Side-chain changes in a nanobody designed against gentisate 1,2-dioxygenase

The starting design was a 121-residue nanobody (VHH), modelled with all three CDR loops against gentisate 1,2-dioxygenase from Actinomycetes. All structures and binding effects described here were predicted by computation, not measured.

Target sequence: MDFRRSEPENLQREHGLDLKLLHPWPGLATPFRGAWCVLRPGDVTDRHQHREQELFIAMSGRAEVVVGGDTHVLEAGDLALMPGSVDHHIQNPHEEDFSYYAIWWDGIMAGEYLAEERPA

Starting nanobody: QVQLQESGGGLVQAGGSLRLSCAASGRTSSIYSMGWFRQAPGTEREFVAAIGWKSGITYYADSVKGRFTISIDKAKNTVYLQMNSLKPEDTAVYYCAASDLSHSIFGYYYWGQGTQVTVSS

Folding the sequences together gives this model.
């Protein structure tokens, strides 16, 4: 088993939030990428769109996902699936941290995973 | 420590064709995808095309589908962008980009310096 403990003081500030990438993870290949993410009170992620589909897995707190001008509240335990090529961002107008995992993938990631030669 | 060098840009008349090349050097064994982006003055850099290094799976921006073709030559560590039926709105600096699992958060980590493509009417 390869184990990773949460390190809430060792996050990187990127795209308007604090995060820790899932990869690299020695000895593990996956058809997806991901990150542990924290939005502090008042944080707003960069608005962007990308071809990757993205799954948000809310872990604690609450925040607002903005998709095409519509706003949806995401609370602990909720899931949000972002289809590829849709303009979106997340904002935390609340007084507590919002934490979540983001998992994203596309056809290139899946194809490269399948094409990789692995020992039997 | 991947270096990317674009070539093949230039001036061409509308309806014409150009082929861009991007040679990758350095520690290229971890690259899983290469692609092309472009930026016109006063605009954000936009995606043009991408290809998976081993699988050959491709993606294209809607604005270039049917006109542009991305391809790779693994032996030369080179990606190509064949641009046909060029329009004045294709005028931009074209950037080559590469990604690996170690450095990219979203999309691409390594970037070339760009090559100018100018399409005259």
């Amino acid at each position: 088993m390869d184990f990773r403990r949460s390190e809430p003081e060792n996050l990187q500030r990127e795209h308007g939030l604090d995060l820790k990438l899932l990869h690299p993870w020695p000895g593990l290949a996956t058809p997806f990428r991901g990150a542990w993410c924290v939005l502090r009170p008042g944080d707003v992620t960069d608005r962007h769109q990308h071809r990757e589909q993205e799954l948000f897995i809310a872990m604690s707190g609450r925040a607002e996902v903005v998709v095409g001008g519509d706003t949806h509240v995401l609370e602990a335990g909720d899931l949000a699936l972002m289809p590829g090529s849709v303009d979106h961002h997340i904002q935390n107008p609340h007084e507590e941290d919002f934490s979540y995992y983001a998992i994203w993938w596309d056809g290139i990631m899946a194809g490269e995973y399948l094409a990789e030669e692995r020992p039997a | 420590q991947v270096q990317l060098q674009e070539s093949g840009g230039g001036l061409v008349q509308a309806g014409g064709s150009l082929r861009l090349s991007c040679a990758a050097s350095g520690r290229t064994s971890s690259i899983y995808s290469m692609g092309w982006f472009r930026q016109a003055p006063g605009t954000e850099r936009e995606f043009v095309a991408a290809i998976g290094w081993k699988s050959g799976i491709t993606y294209y921006a809607d604005s270039v589908k049917g006109r542009f073709t991305i391809s790779i030559d693994k032996a030369k560590n080179t990606v190509y962008l064949q641009m046909n039926s060029l329009k004045p709105e294709d005028t931009a600096v074209y950037y080559c980009a590469a990604s690996d699992l170690s450095h990219s958060i979203f999309g691409y980590y390594y970037w070339g310096q760009g090559t100018q493509v100018t399409v005259s009417s």

Residues are numbered sequentially along each chain, not by an antibody scheme. CDR1 and CDR2 lay along a target helix. Binder Tyr32 rested on its Ile108, Met109 and Glu112, while binder Trp53, Lys54 and Ser55 hydrogen-bonded to that glutamate, and Lys54 also formed a salt bridge with target Glu116. Binder Tyr59 covered the start of the helix and target Arg51. CDR3 reached target His15, Leu21, Arg33, Arg51 and Trp104. Each variant was built from and compared with the baseline, the best design up to that point.

Gly52Ser/Trp53Pro/Leu101Val/Ser102Gln ranked worse than the starting design. Ser52 gained a hydrogen bond to target Glu112, but the backbone bonds from binder positions 53 and 54 to that residue disappeared, and the nanobody shifted. Proline lacks an amide hydrogen and may have disrupted the loop around the carboxylate, although its effect was not isolated.

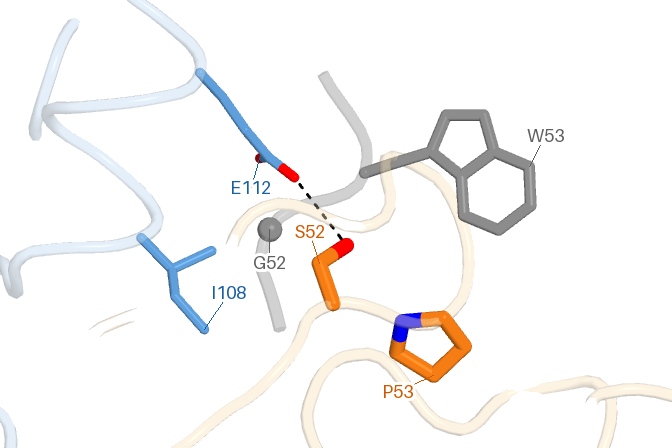
Gly52Ser and Trp53Pro near target Ile108 and Glu112, with old side chains in gray, new ones in orange and target residues in blue. Dashes in these pictures mark polar contacts in a single prediction; the text follows the consensus of the predictions, so the two can differ.

Tyr32Gln/Gly52Glu/Tyr59Met/Tyr108Phe gave a large predicted loss. The variant could not be placed reliably, so its contacts are unknown. It removed the rings that lay on the target helix and the hydroxyl available to target Arg51, and it introduced an acid where target Glu112 could repel it.

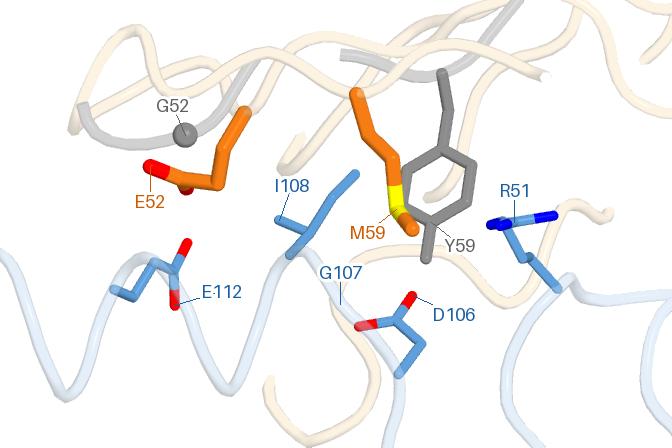
Tyr59Met and Gly52Glu with target Arg51, Asp106, Gly107, Ile108 and Glu112.

With Tyr32Phe/Ile57Val/Tyr59Asp/Ser104Trp, the modelled interface improved. Phe32 stayed against target Met109 and Glu112, and Val57 settled onto target Ile108. Asp59 traded the tyrosine's broad contact for a salt bridge to target Arg51, which lost its bond to binder Tyr108 but engaged binder Phe47 and Tyr60. The new tryptophan only grazed the target. Charge pairing and closer nonpolar packing may both have helped, and all four changes entered the baseline.

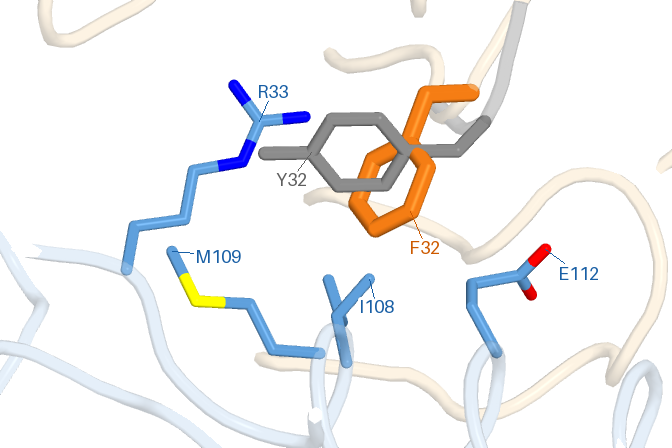
Tyr32Phe with target Arg33, Ile108, Met109 and Glu112.

Val57Trp/Asp59Trp/His103Trp/Trp104Leu was expected to be a much weaker binder. No dependable pose emerged. The acid paired with target Arg51 was gone, and tryptophans at binder positions 57 and 59 may have been too bulky beside the helix.

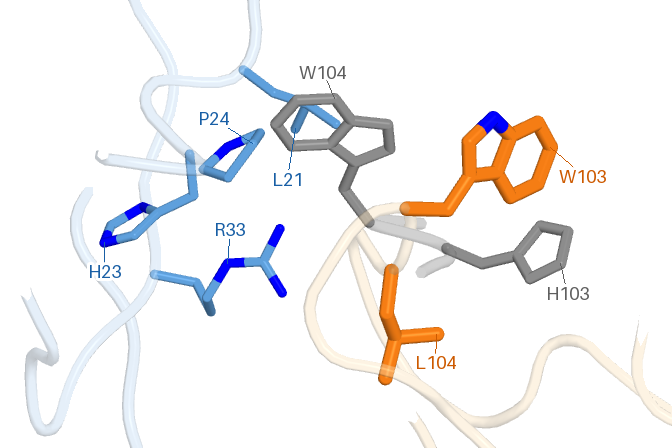
Trp104Leu and His103Trp with target Leu21, His23, Pro24 and Arg33.

Phe32Leu/Ser33Gly/Ser55Asn/Leu101Val ranked far worse, and its placement was uncertain. In the baseline, Phe32 had covered target Met109 and Glu112, and the small Ser55 side chain had hydrogen-bonded to the same glutamate. Changing both plausibly disturbed the fit to the helix.

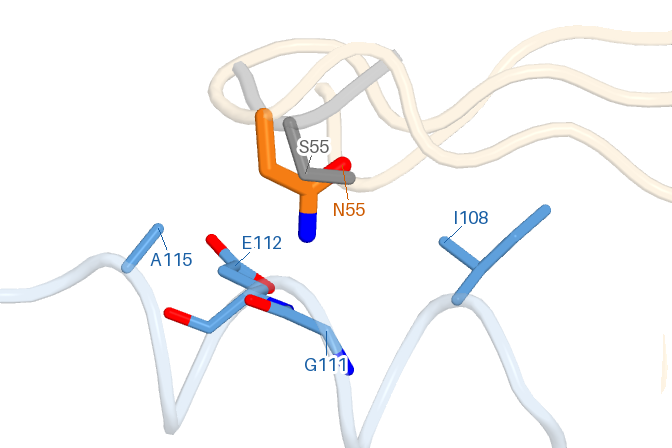
Ser55Asn with target Ile108, Gly111, Glu112 and Ala115.

Lys54Leu/Asp59Tyr/Ile105Met left the modelled interaction essentially unchanged. Leu54 kept the backbone bond to target Glu112, but the salt bridges to target Glu116 and Arg51 were lost. In exchange, Tyr59 recovered its original packing and its bond to the backbone of target Gly107, and Met105 leaned on target Leu21. These effects apparently cancelled, and the baseline was retained.

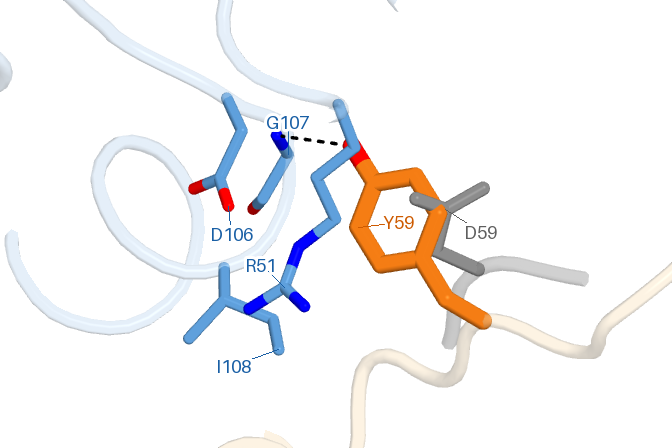
Asp59Tyr with target Arg51, Asp106, Gly107 and Ile108.

Ser99Glu/Leu101Lys/Phe106Tyr produced a predicted gain. Glu99 formed a salt bridge with target Arg33, where serine had made no lasting contact. Tyr106 preserved the ring contact with target Trp104, added packing against target His48 and His50, and hydrogen-bonded to His48. A hydroxyl-bearing ring seems suited to this aromatic but polar patch, though the salt bridge could also explain the gain. Lys101 had no stable partner. All three changes were carried forward.

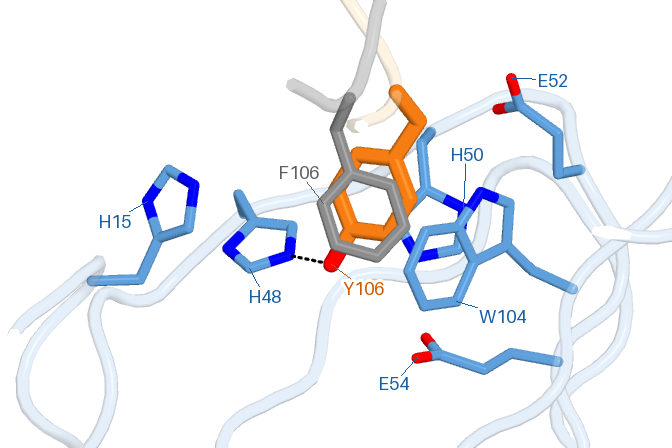
Phe106Tyr with target His15, His48, His50, Glu52, Glu54 and Trp104.

Lys54Leu/Asp59Tyr/Ile105Met, applied to this new baseline, ranked worse. Salt bridges to target Glu116 and Arg51 were again exchanged for packing. This time CDR3 also lost the backbone bond from His103 to target Arg33 and the contact between its tryptophan and target Pro24. Those losses may explain why a previously neutral combination became unfavorable.

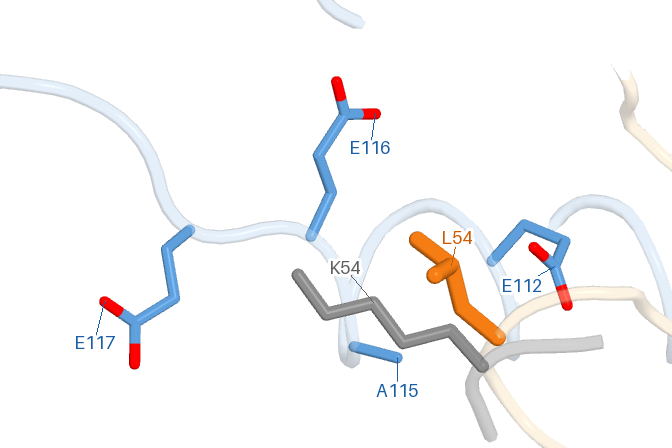
Lys54Leu with target Glu112, Ala115, Glu116 and Glu117.

With Ser55Tyr/His103Asp/Tyr106Asn, the modelled interaction got weaker. Tyr55 reached target Ala115 and Glu116, but target Glu112 lost its bonds to the serine side chain and the backbone of binder Trp53. Asp103 lacked the backbone bond to target Arg33, and Asn106 no longer engaged the aromatic patch. Extra contact along the helix apparently could not offset these losses.

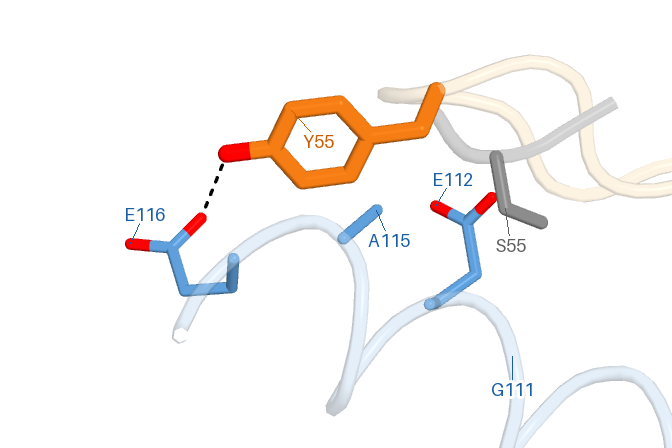
Ser55Tyr with target Gly111, Glu112, Ala115 and Glu116.

Ala50Leu/Ser55Tyr/Val57Leu/Trp104Glu made the modelled interface deteriorate sharply. The leucines and the tyrosine all found surfaces to rest on, yet binder positions 53 to 55 lost their hydrogen bonds to target Glu112. Glu104 also gave up the tryptophan's contacts with target His23, Pro24 and Arg33. The larger CDR2 side chains may have pushed the loop out of bonding position.

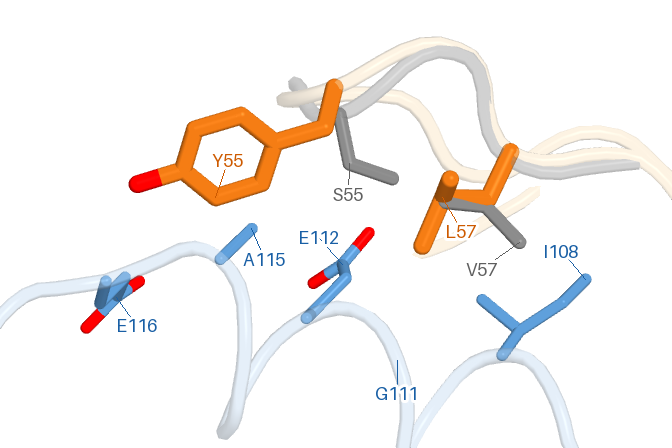
Ser55Tyr and Val57Leu with target Ile108, Gly111, Glu112, Ala115 and Glu116, the old binder superposed on the new pose.

Phe32Tyr/Ala50Asp/Lys54Arg/Ser55Ile led to a large predicted loss. Arg54 paired with target Glu112 and Glu116, and Tyr32 bonded to the backbone of target Met109, while Asp50 made only marginal contact. However, the CDR2 backbone bonds to Glu112 vanished, as did the links from binder Glu99 and His103 to target Arg33. An added salt bridge seemed a poor substitute for that network.

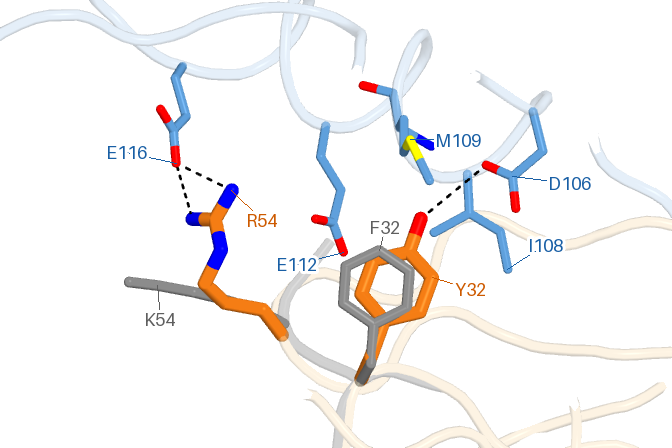
Phe32Tyr and Lys54Arg with target Asp106, Ile108, Met109, Glu112 and Glu116, the old binder superposed on the new pose.

Ser30Arg/Asp59Tyr/His103Lys/Ile105Met was expected to be a stronger binder and became the baseline. Where isoleucine had rested on target His15 alone, the longer, flexible Met105 also reached target Leu19, Leu21 and Trp104. Tyr59 lay against target Arg51 and bonded to target Ser85. Binder Glu99 switched from target Arg33 to Arg51, which also regained its bond to binder Tyr108. Lys103 kept the backbone bond to target Arg33, and Arg30 had no consistent partner. Tyr59 and Met105 had brought no gain alongside Lys54Leu, so keeping Lys54 may have mattered, as may the new basic residues.

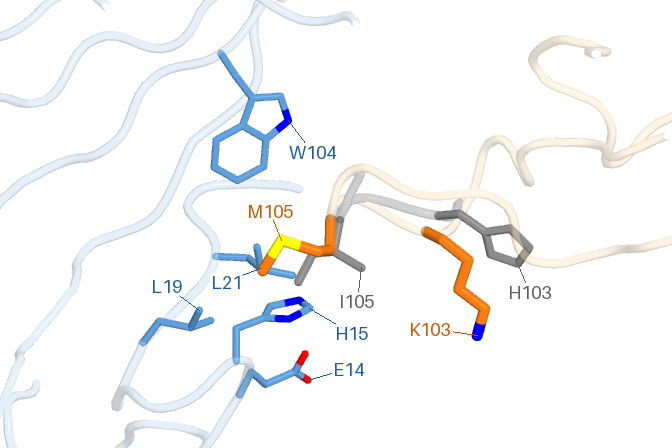
Ile105Met and His103Lys with target Glu14, His15, Leu19, Leu21 and Trp104.

Gly52Leu/Trp53Pro/Tyr108Arg ranked far worse. Without a reliable pose, the reasons can only be inferred. Leucine and proline could have distorted the loop around target Glu112, and Arg108 replaced a hydrogen-bond partner of target Arg51 with a like charge.

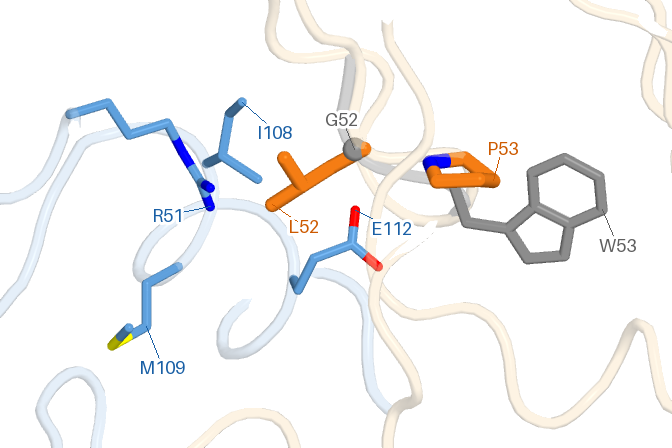
Gly52Leu and Trp53Pro with target Arg51, Ile108, Met109 and Glu112, the variant superposed on the baseline pose.

With Ile51Arg/Gly52Thr/Val57Ile/Tyr106Asp, the modelled interaction became much weaker, and no convincing arrangement was found. Asp106 removed the ring that had met target His48, His50 and Trp104. The CDR2 changes added bulk and charge near the nonpolar target Ile108. Either region could have been responsible.

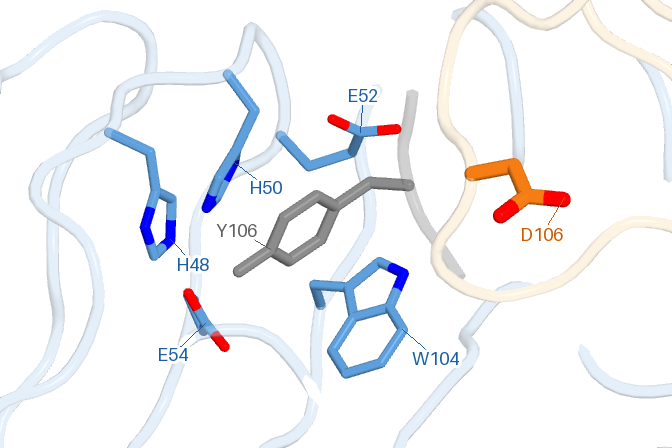
Tyr106Asp with target His48, His50, Glu52, Glu54 and Trp104, the variant superposed on the baseline pose.

Ile51Met/Tyr59Gln/Trp104His gave a predicted loss. Gln59 still touched target Arg51 but lacked the bond to target Ser85. His104 stayed on target His23 and Pro24 but no longer covered target Arg33, suggesting that the larger aromatic side chains fitted better. Met51 remained peripheral. A salt bridge from framework Glu44 to target Arg47 also disappeared, for no evident local reason.

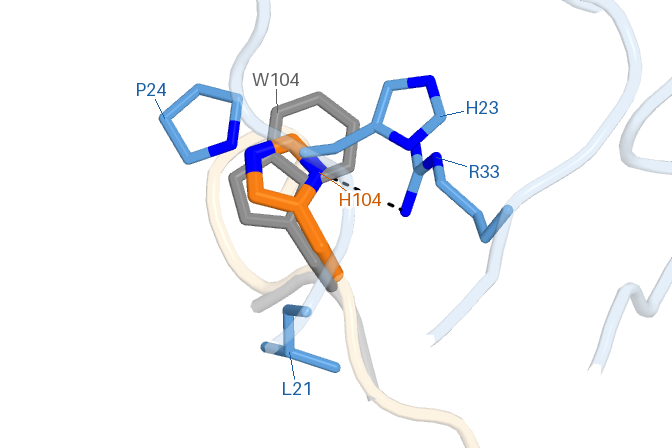
Trp104His with target Leu21, His23, Pro24 and Arg33.

The best design overall carried Ser30Arg/Tyr32Phe/Ile57Val/Ser99Glu/Leu101Lys/His103Lys/Ser104Trp/Ile105Met/Phe106Tyr, with position 59 restored to tyrosine. It ranked far better than the start, and its interface was predicted with confidence.

Final nanobody: QVQLQESGGGLVQAGGSLRLSCAASGRTSRIFSMGWFRQAPGTEREFVAAIGWKSGVTYYADSVKGRFTISIDKAKNTVYLQMNSLKPEDTAVYYCAAEDKSKWMYGYYYWGQGTQVTVSS

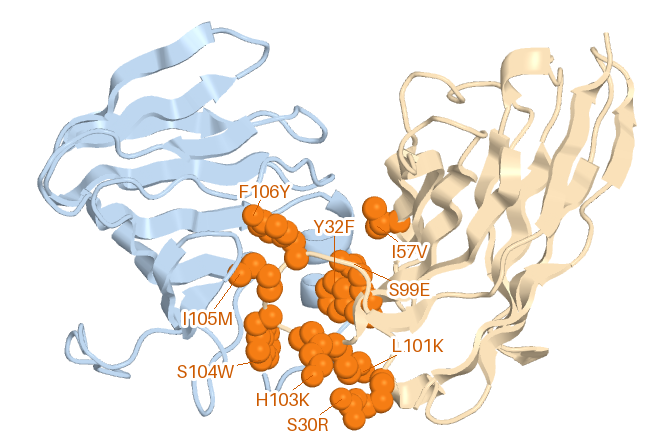
The final complex, with the target in pale blue, the binder in pale orange and side chains that differ from the start as orange spheres.

Because changes were always made in groups, the preferences of single positions remain inferences. At the target helix, the predictions favored an intact binder Gly52-Trp53-Lys54-Ser55 loop, offering backbone bonds and a small hydroxyl to target Glu112 and a positive charge to target Glu116. Binder Phe32 and Val57 flanked it with an aromatic ring and a compact nonpolar group. Target Arg51 had an acidic partner in every improved design, at binder position 59 or 99, and was ultimately also met by binder Tyr59 and Tyr108.

In CDR3, the predictions favored a backbone bond from position 103 to target Arg33, a large ring at 104 against target His23, Pro24 and Arg33, a flexible nonpolar side chain at 105 for target Leu19 and Leu21, and tyrosine at 106 for target His48 and His50. They disfavored every combination that replaced binder Gly52, put proline at 53, enlarged Ser55, or exchanged binder Trp104 or Tyr106 for a smaller residue.